The starting design is a 74-residue minibinder against an RES domain-containing protein from Betaproteobacteria.

Target sequence: MSVALWRIALASRSIAPTDLGGLGAGNTGGRWNSPGRPVVYAATSASLACLETVVHLNAGALPLNRVLVRIDVPEEVWNVRQSLLLASLAEGWNAVPAGSVSAEAGNAWLDGLLSALLMVPSAIVPDEFNVLLNPRHADAAKVTATTVRPWTYDARLLVERGTREVP

Starting binder sequence: MDKEIEEIVKSFKGITKEQKESALNMLKVAAENKFKGNPKALKINVELVRQFLKKQGFSEEDIERLVKIYIRLS

Modelled complex:
Amino acid sequence: MSVALWRIALASRSIAPTDLGGLGAGNTGGRWNSPGRPVVYAATSASLACLETVVHLNAGALPLNRVLVRIDVPEEVWNVRQSLLLASLAEGWNAVPAGSVSAEAGNAWLDGLLSALLMVPSAIVPDEFNVLLNPRHADAAKVTATTVRPWTYDARLLVERGTREVP
Amino acid sequence: MDKEIEEIVKSFKGITKEQKESALNMLKVAAENKFKGNPKALKINVELVRQFLKKQGFSEEDIERLVKIYIRLS
């Protein structure tokens, strides 16, 4: 009856980890949205959600105050989701740091209001998908989020694995 | 412009009330100046419009007619 999506969210006293307003990504921008456009980023599996957050830890984010959130999508909302496939995306969609190709594509979808959900390839594992939720779309109100548990990263994910020669 | 869009959608035969409402809403959003002649945004949204209309059950013929109208209004 529903499809599960996964998010590792930062918990705070002012904003619940289950919040689906997308204001965090709206404030900063992300790979698929420019600042000023609220959107929720989720992954099709908890393992992909983990991997998507680990790359930001290596860029200096702290591995604290995280919660595993399950996002439940009713079948009727899932069935009308849209997709951007690798073949449809221009070169540079997977740039590091994120560039205009992917942001322009996400902005176009957000502004067009045709669906609440967009499947996009992961820049980390392009054979797999992340799913974006547009809070402005009417069907977003049908999507719910639940806390599963506090999230602690396996310590092996946090150890630097440099390729430097012997010190 | 709303009246023009309504007449355009009315011309489609053999579609359900739900299909008419979906097409009308889609074209009204297009007529708003959201894409401002941005060809990359238009290309993405044309692809998304095709997906949308397909999932709403439109025939390929009607999809292509609506896509042409969508482009004209954008």
């Amino acid at each position: 009856m529903s499809v599960a999506l996964w998010r590792i969210a930062l918990a705070s006293r002012s904003i619940a980890p289950t919040d689906l307003g997308g204001l965090g990504a709206g404030n900063t921008g992300g790979r698929w949205n420019s600042p000023g456009r609220p959107v929720v980023y989720a992954a099709t599996s908890a393992s992909l959600a983990c991997l998507e957050t680990v790359v930001h830890l290596n860029a200096g984010a702290l591995p604290l105050n995280r919660v595993l959130v399950r996002i439940d999508v009713p079948e009727e909302v899932w069935n009308v989701r849209q997709s951007l496939l690798l073949a449809s995306l221009a070169e540079g969609w997977n740039a590091v740091p994120a560039g205009s190709v992917s942001a322009e594509a996400g902005n176009a979808w957000l502004d067009g209001l045709l669906s609440a959900l967009l499947m996009v390839p992961s820049a980390i594992v392009p054979d797999e998908f992340n799913v974006l939720l547009n809070p402005r779309h009417a069907d977003a109100a049908k999507v719910t989020a639940t806390t599963v548990r506090p999230w602690t990263y396996d310590a092996r994910l946090l150890v630097e694995r440099g390729t430097r020669e012997v010190p | 412009m709303d009246k023009e869009i309504e007449e355009i959608v009315k011309s489609f035969k053999g579609i359900t009330k739900e299909q008419k409402e979906s097409a009308l809403n889609m074209l009204k959003v297009a007529a708003e100046n959201k894409f401002k002649g941005n060809p990359k945004a238009l290309k993405i949204n044309v692809e998304l419009v095709r997906q949308f209309l397909k999932k709403q059950g439109f025939s390929e013929e009607d999809i292509e007619r609506l896509v042409k109208i969508y482009i004209r209004l954008s």

All structures and effects described here are computed, not measured by experiment.

The binder rests mainly on its third helix. I44 lies against target L84, A105 and A108, and L48 against target Q82 and W109, while V49 and F52 meet target L114. N45, E47, Q51 and K55 add hydrogen bonds. From the second helix, M26 and V29 reach target L114 and G112, respectively. Each mutant is made from the running best, initially this design, and all mutations are in the binder.

The first mutant combines K34A, K40E and V49I, and predicted binding is severely impaired. Originally, loop residue K34 has no steady contact, K40 grazes target E104, and V49 touches target L114. The mutant cannot be placed reliably. Repulsion between the new glutamate and target E104 is plausible, but the three effects cannot be separated.

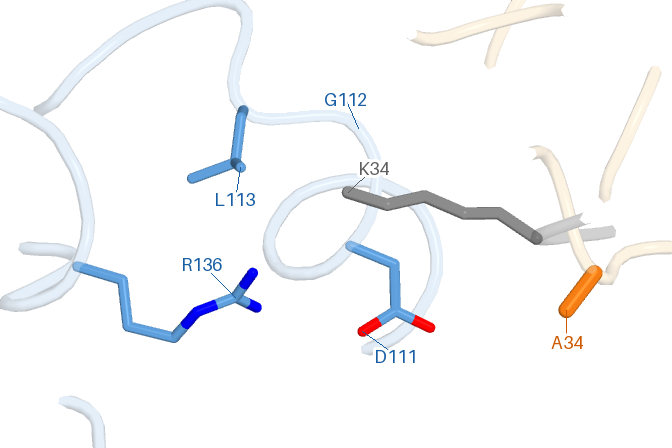
K34A overlaid on the earlier pose near target D111, G112 and R136, with the old side chain gray, the new one orange and target residues blue. Here and below, any dashes link polar atoms that lie close in one sampled model; the text follows the consensus of the predictions, so the two can differ.

With L48Q and F52P, predicted binding comes out far weaker than for the running best. No dependable pose emerges. Glutamine puts a polar group where leucine covered target W109, while proline removes the ring lying on target L114 and probably distorts the helix.

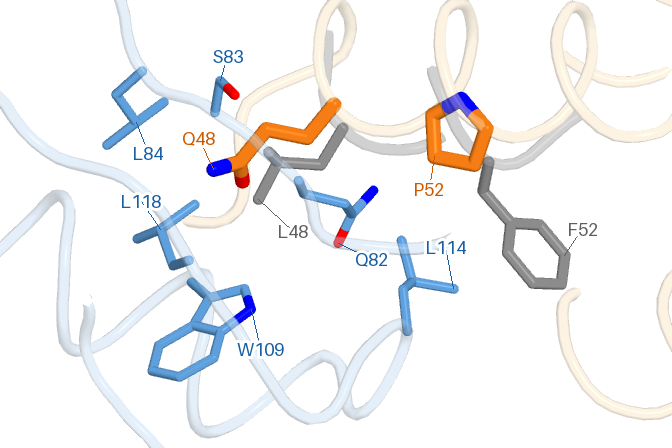
L48Q and F52P on the earlier pose, near target Q82, W109 and L114.

Grafting N45Q, L48R and F52Q onto the running best greatly loosens its modelled grip, leaving its placement uncertain. N45 had hydrogen-bonded to the backbone of target A108, which a longer amide may not do. The other mutations bring polar groups to target W109 and L114, where shedding water is likely costly.

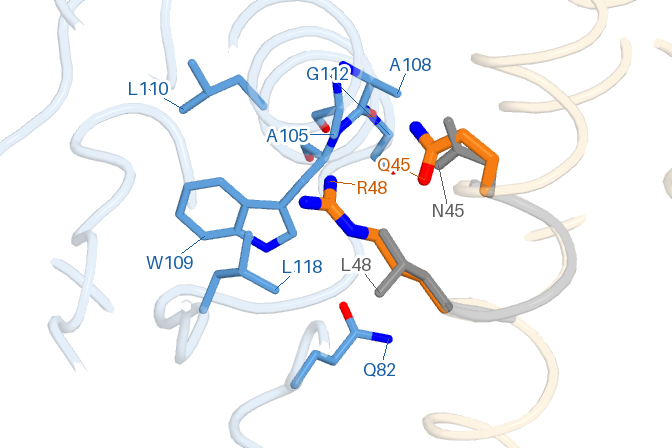
L48R and N45Q on the earlier pose, near target Q82, A108 and W109.

Predicted binding strength for the K34P, I44L mutant seems far lower than for the running best, with no reliable pose. Leucine branches differently from isoleucine and may fit poorly among target L84, A105 and A108. Alternatively, proline may reshape the binder's loop.

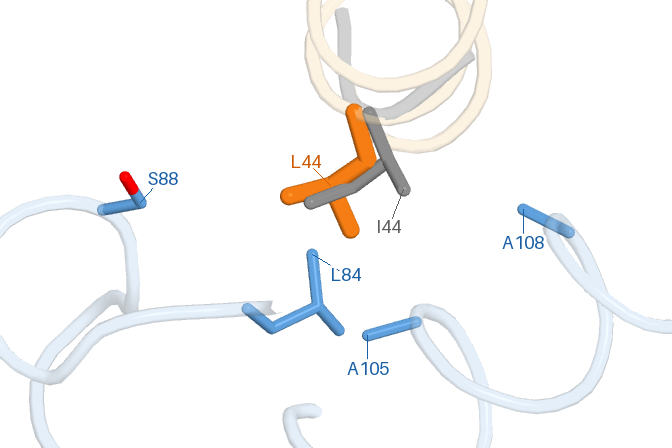
I44L on the earlier pose, beside target L84, A105 and A108.

The modelled interface after M26Y, K34I and L48S is plausibly much less stable, and its geometry is unresolved. Serine seems too small and polar to replace leucine against target Q82 and W109, although tyrosine could also crowd target L114, where methionine sat.

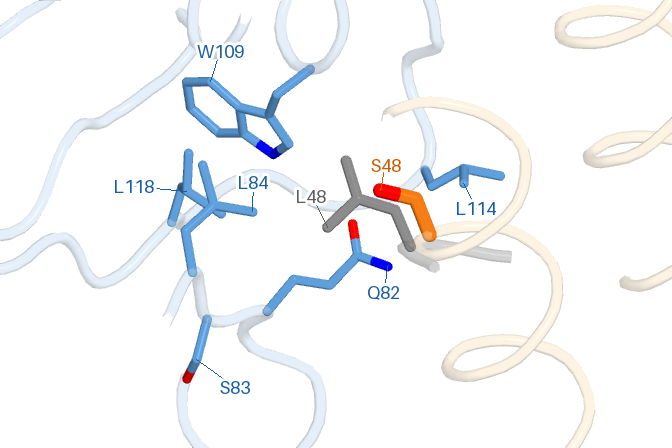
L48S on the earlier pose, facing target Q82 and W109.

Binding under E47G and L48K is predicted to be badly impaired, without a trustworthy pose. Glycine removes the side chain that hydrogen-bonded to target S88 and tends to weaken helices. Lysine introduces charge into the largely nonpolar contact with target W109.

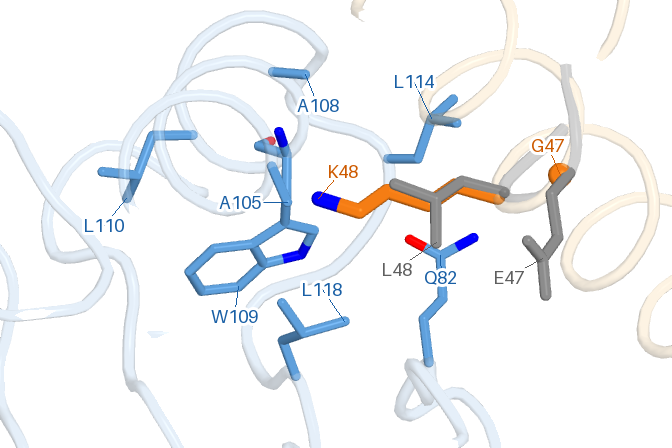
L48K and E47G on the earlier pose, with target Q82, W109 and L114.

With S22E and N33K, computed binding comes out stronger than for the running best. Position 22 has no steady contact before or after, but K33 reaches target D111, which asparagine did not. Lysine's length and positive charge may suit this acidic neighbor, though S22E could contribute indirectly. Both mutations are carried forward.

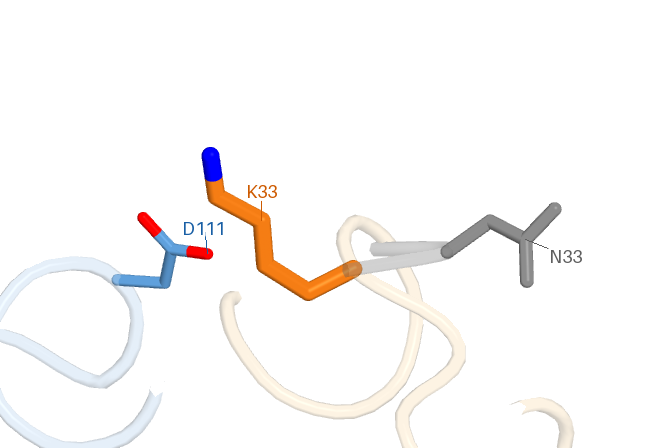
N33K beside target D111.

Adding A31V, K40R and N45M to the running best improves its predicted grip. Where lysine only brushed target E104, R40 forms a salt bridge with it and a hydrogen bond to target S100. M45 gives up asparagine's hydrogen bond but spreads across target A108, G112 and L114, suggesting that this patch suits a flexible nonpolar chain. V31, like alanine, has no steady contact, while binder F35 gains one with target A108. The three mutations share the credit and all enter the running best.

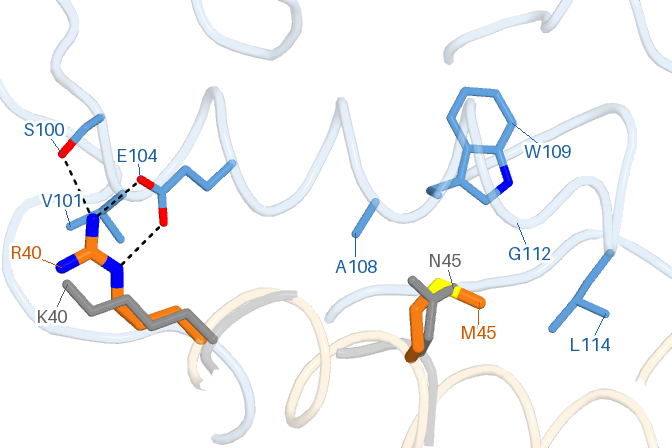
N45M and K40R with target S100, E104, A108, G112 and L114.

For the I44V, V49L, F52L mutant, computed binding strength seems far lower than for the running best. The shorter V44 loses target L84, and L52 only skims target Q82 and L114. Although L49 sits more firmly on target L114, binder M26, V29 and K33 lose their contacts. Hydrophobicity apparently needs the right shape behind it.

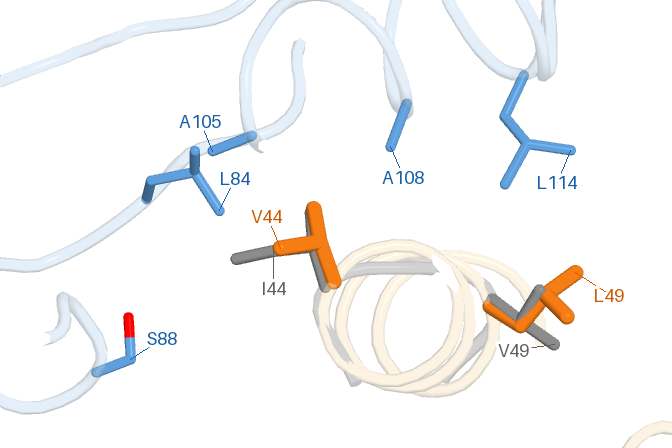
I44V and V49L with target L84, A105, A108 and L114.

After M45F, V49L and F52V, the predicted interface is plausibly far less stable. F45 retains target G112 and L114 but loses A108, while positions 49 and 52 keep similar contacts with target L114. Binder K33 shifts from target D111 to G112, and binder V29 and K55 lose packing contacts. The rigid ring may fit less readily than methionine.

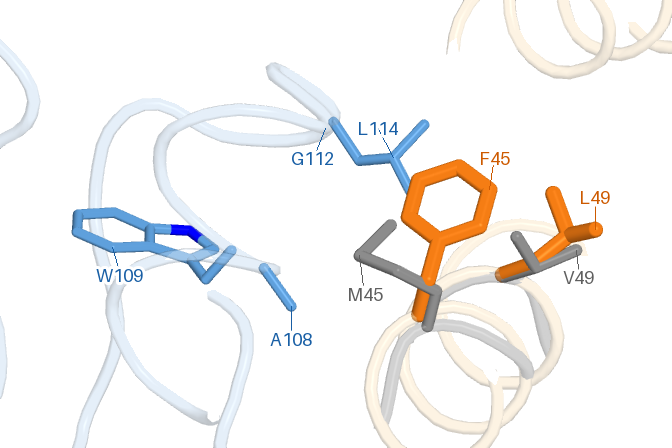
M45F and V49L near target A108, G112 and L114.

Under R40H and K55H, predicted binding is roughly preserved. H40 replaces arginine's interactions with a hydrogen bond to target E104 and contact with target V101. H55 keeps target V80 but loses lysine's hydrogen bonds to the backbone of target N79 and R81. Relief of charge repulsion from that arginine may compensate. The running best stays unchanged.

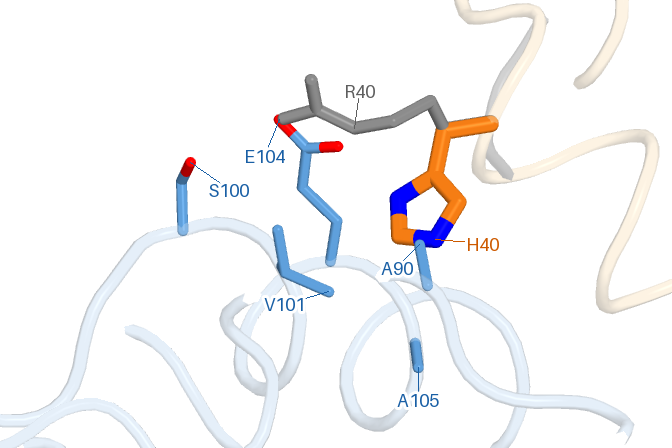
R40H near target S100, V101 and E104.

With K33A and F35E, modelled binding comes out much weaker than for the running best. A33 still touches target D111, but E35 loses the phenyl ring's hold on target A108, D111 and G112, and binder I44 slips off target A108. Lost packing and repulsion from the aspartate are likely explanations.

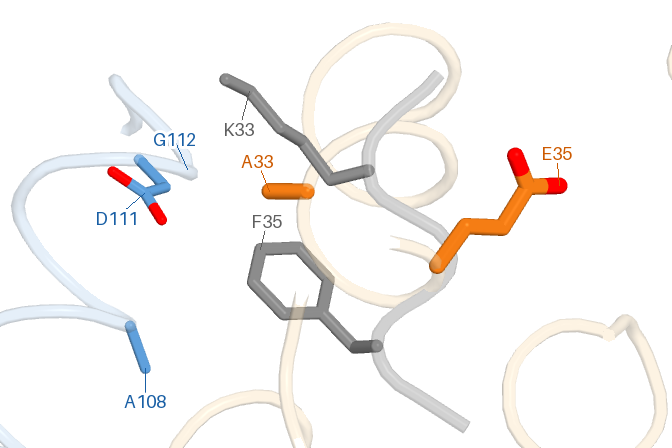
F35E and K33A beside target A108, D111 and G112.

Grafting R40I and E47D onto the running best loosens its predicted grip. I40 rests against target E104 but can form neither arginine's salt bridge nor its hydrogen bond to target S100. Position 47, by now only grazing target S88, remains in light contact as aspartate. A new hydrogen bond from binder N38 to target E104 apparently fails to compensate.

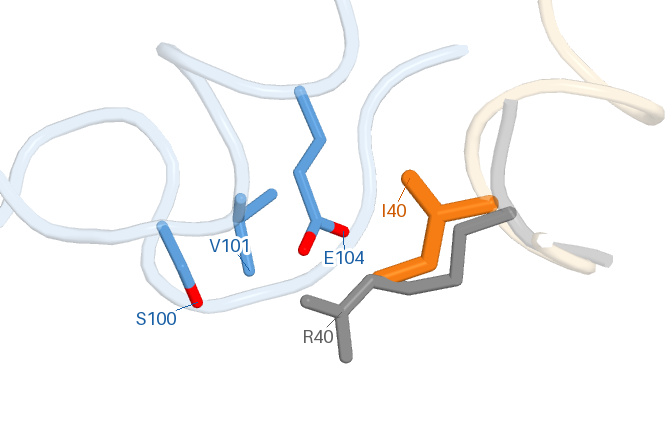
R40I with target S100, V101 and E104.

Expected binding strength for the F35L, Q51A mutant is far lower than for the running best, and no clear pose is found. Leucine offers less surface than phenylalanine to target A108, D111 and G112, while alanine removes the hydrogen bond to the backbone of target S83. Either loss could matter.

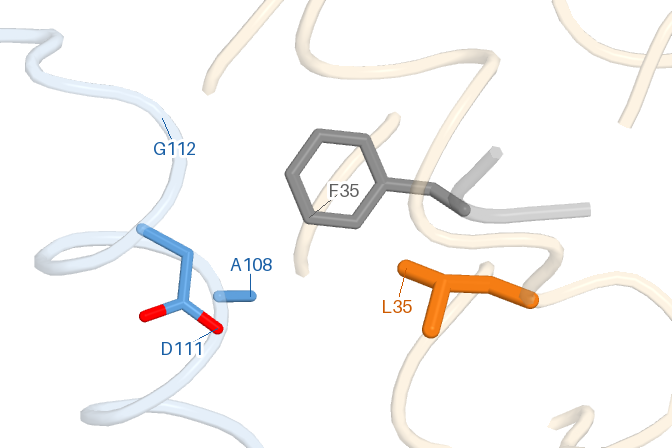
F35L on the earlier pose, near target A108, D111 and G112.

The computed interface after R40H and V49M is plausibly much less stable. H40 again trades the salt bridge for contacts with target V101 and E104, and M49, like valine, only brushes target L114. Elsewhere, binder F35 loses target G112 and binder M45 loses target A108. Since R40H was tolerated alongside K55H, suspicion falls on V49M, though its own contacts do not explain the drop.

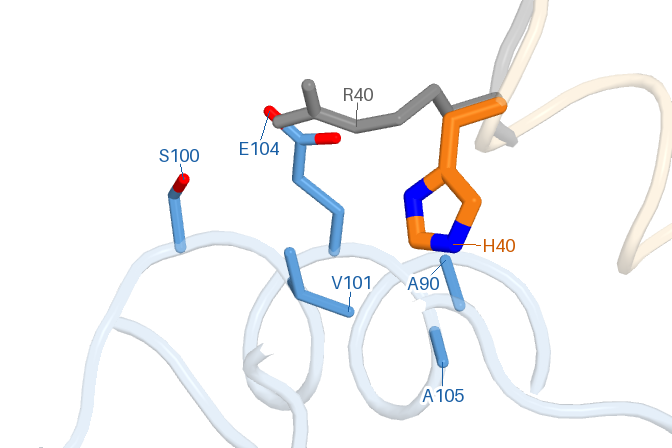
R40H among target A90, S100, V101 and E104.

Predicted binding under R40K, I44M and M45F is strongly impaired, and the pose shifts. K40 pairs with target E91 instead of E104, M44 leaves target A108 for a region including W32 and W93, and F45 misses target G112. Binder K33 gains a salt bridge to target D111 but approaches the like-charged target R37, while binder F35 loses target D111 and G112. New contacts can thus come at the expense of established ones.

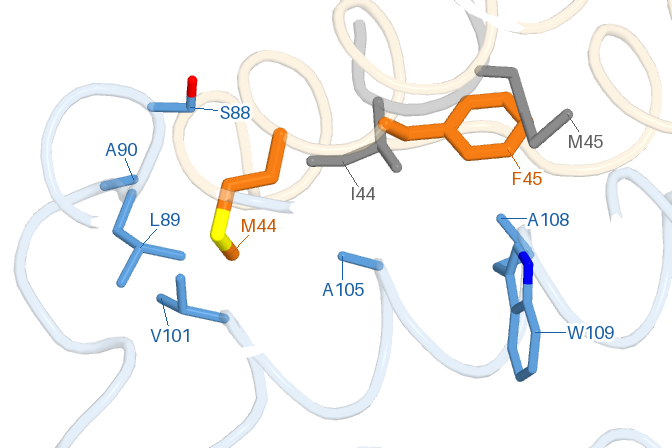
I44M and M45F with target L89, A90, V101, A105 and A108.

With L48V and K55Y, computed binding comes out far weaker than for the running best, and placement is unreliable. Valine may be too short to span target Q82 and W109 as leucine does. Tyrosine may be too bulky for lysine's site beside target N79, V80 and R81.

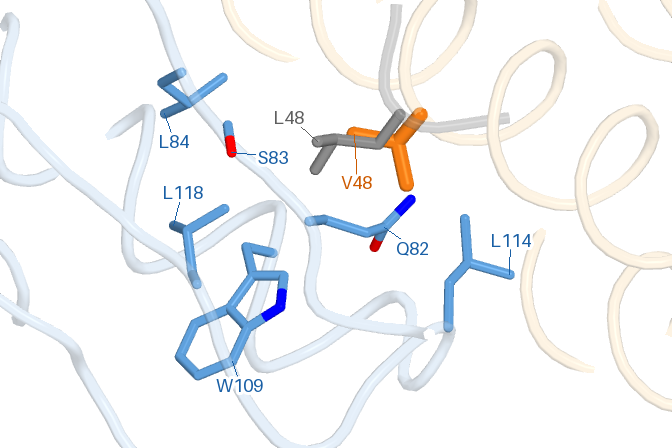
L48V on the earlier pose, near target Q82 and W109.

The best design overall carries S22E, A31V, N33K, K40R and N45M. It has a confidently modelled interface and is predicted to bind far better than the starting design.

Final binder sequence: MDKEIEEIVKSFKGITKEQKEEALNMLKVAVEKKFKGNPRALKIMVELVRQFLKKQGFSEEDIERLVKIYIRLS

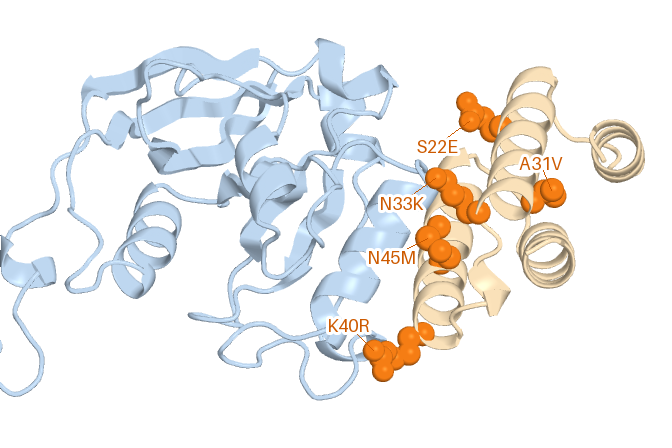
The final complex, with the target pale blue, the binder pale orange and side chains that differ from the start as orange spheres.

The predictions favor a closely fitted nonpolar center on the binder: isoleucine at 44 against target L84, A105 and A108, methionine at 45 across target A108, G112 and L114, leucine at 48 on target W109, and phenylalanine at 52 on target L114, with valine retained at 49. Binder M26, V29 and the aromatic F35 extend this surface. Around it, they favor polar partners: arginine at 40 for target S100 and E104, lysine at 33 beside target D111, and glutamine at 51 for the backbone of target S83. Histidines at 40 and 55 are tolerated together.

Because every mutant carries several changes, these preferences remain inferences. They argue against polar or shorter residues at 48, acidic residues at 35 or 40, a purely nonpolar residue at 40, and proline or glycine in the third helix. Even swaps between hydrophobic residues in the center call for caution, since this target appears to select for shape as much as for hydrophobicity.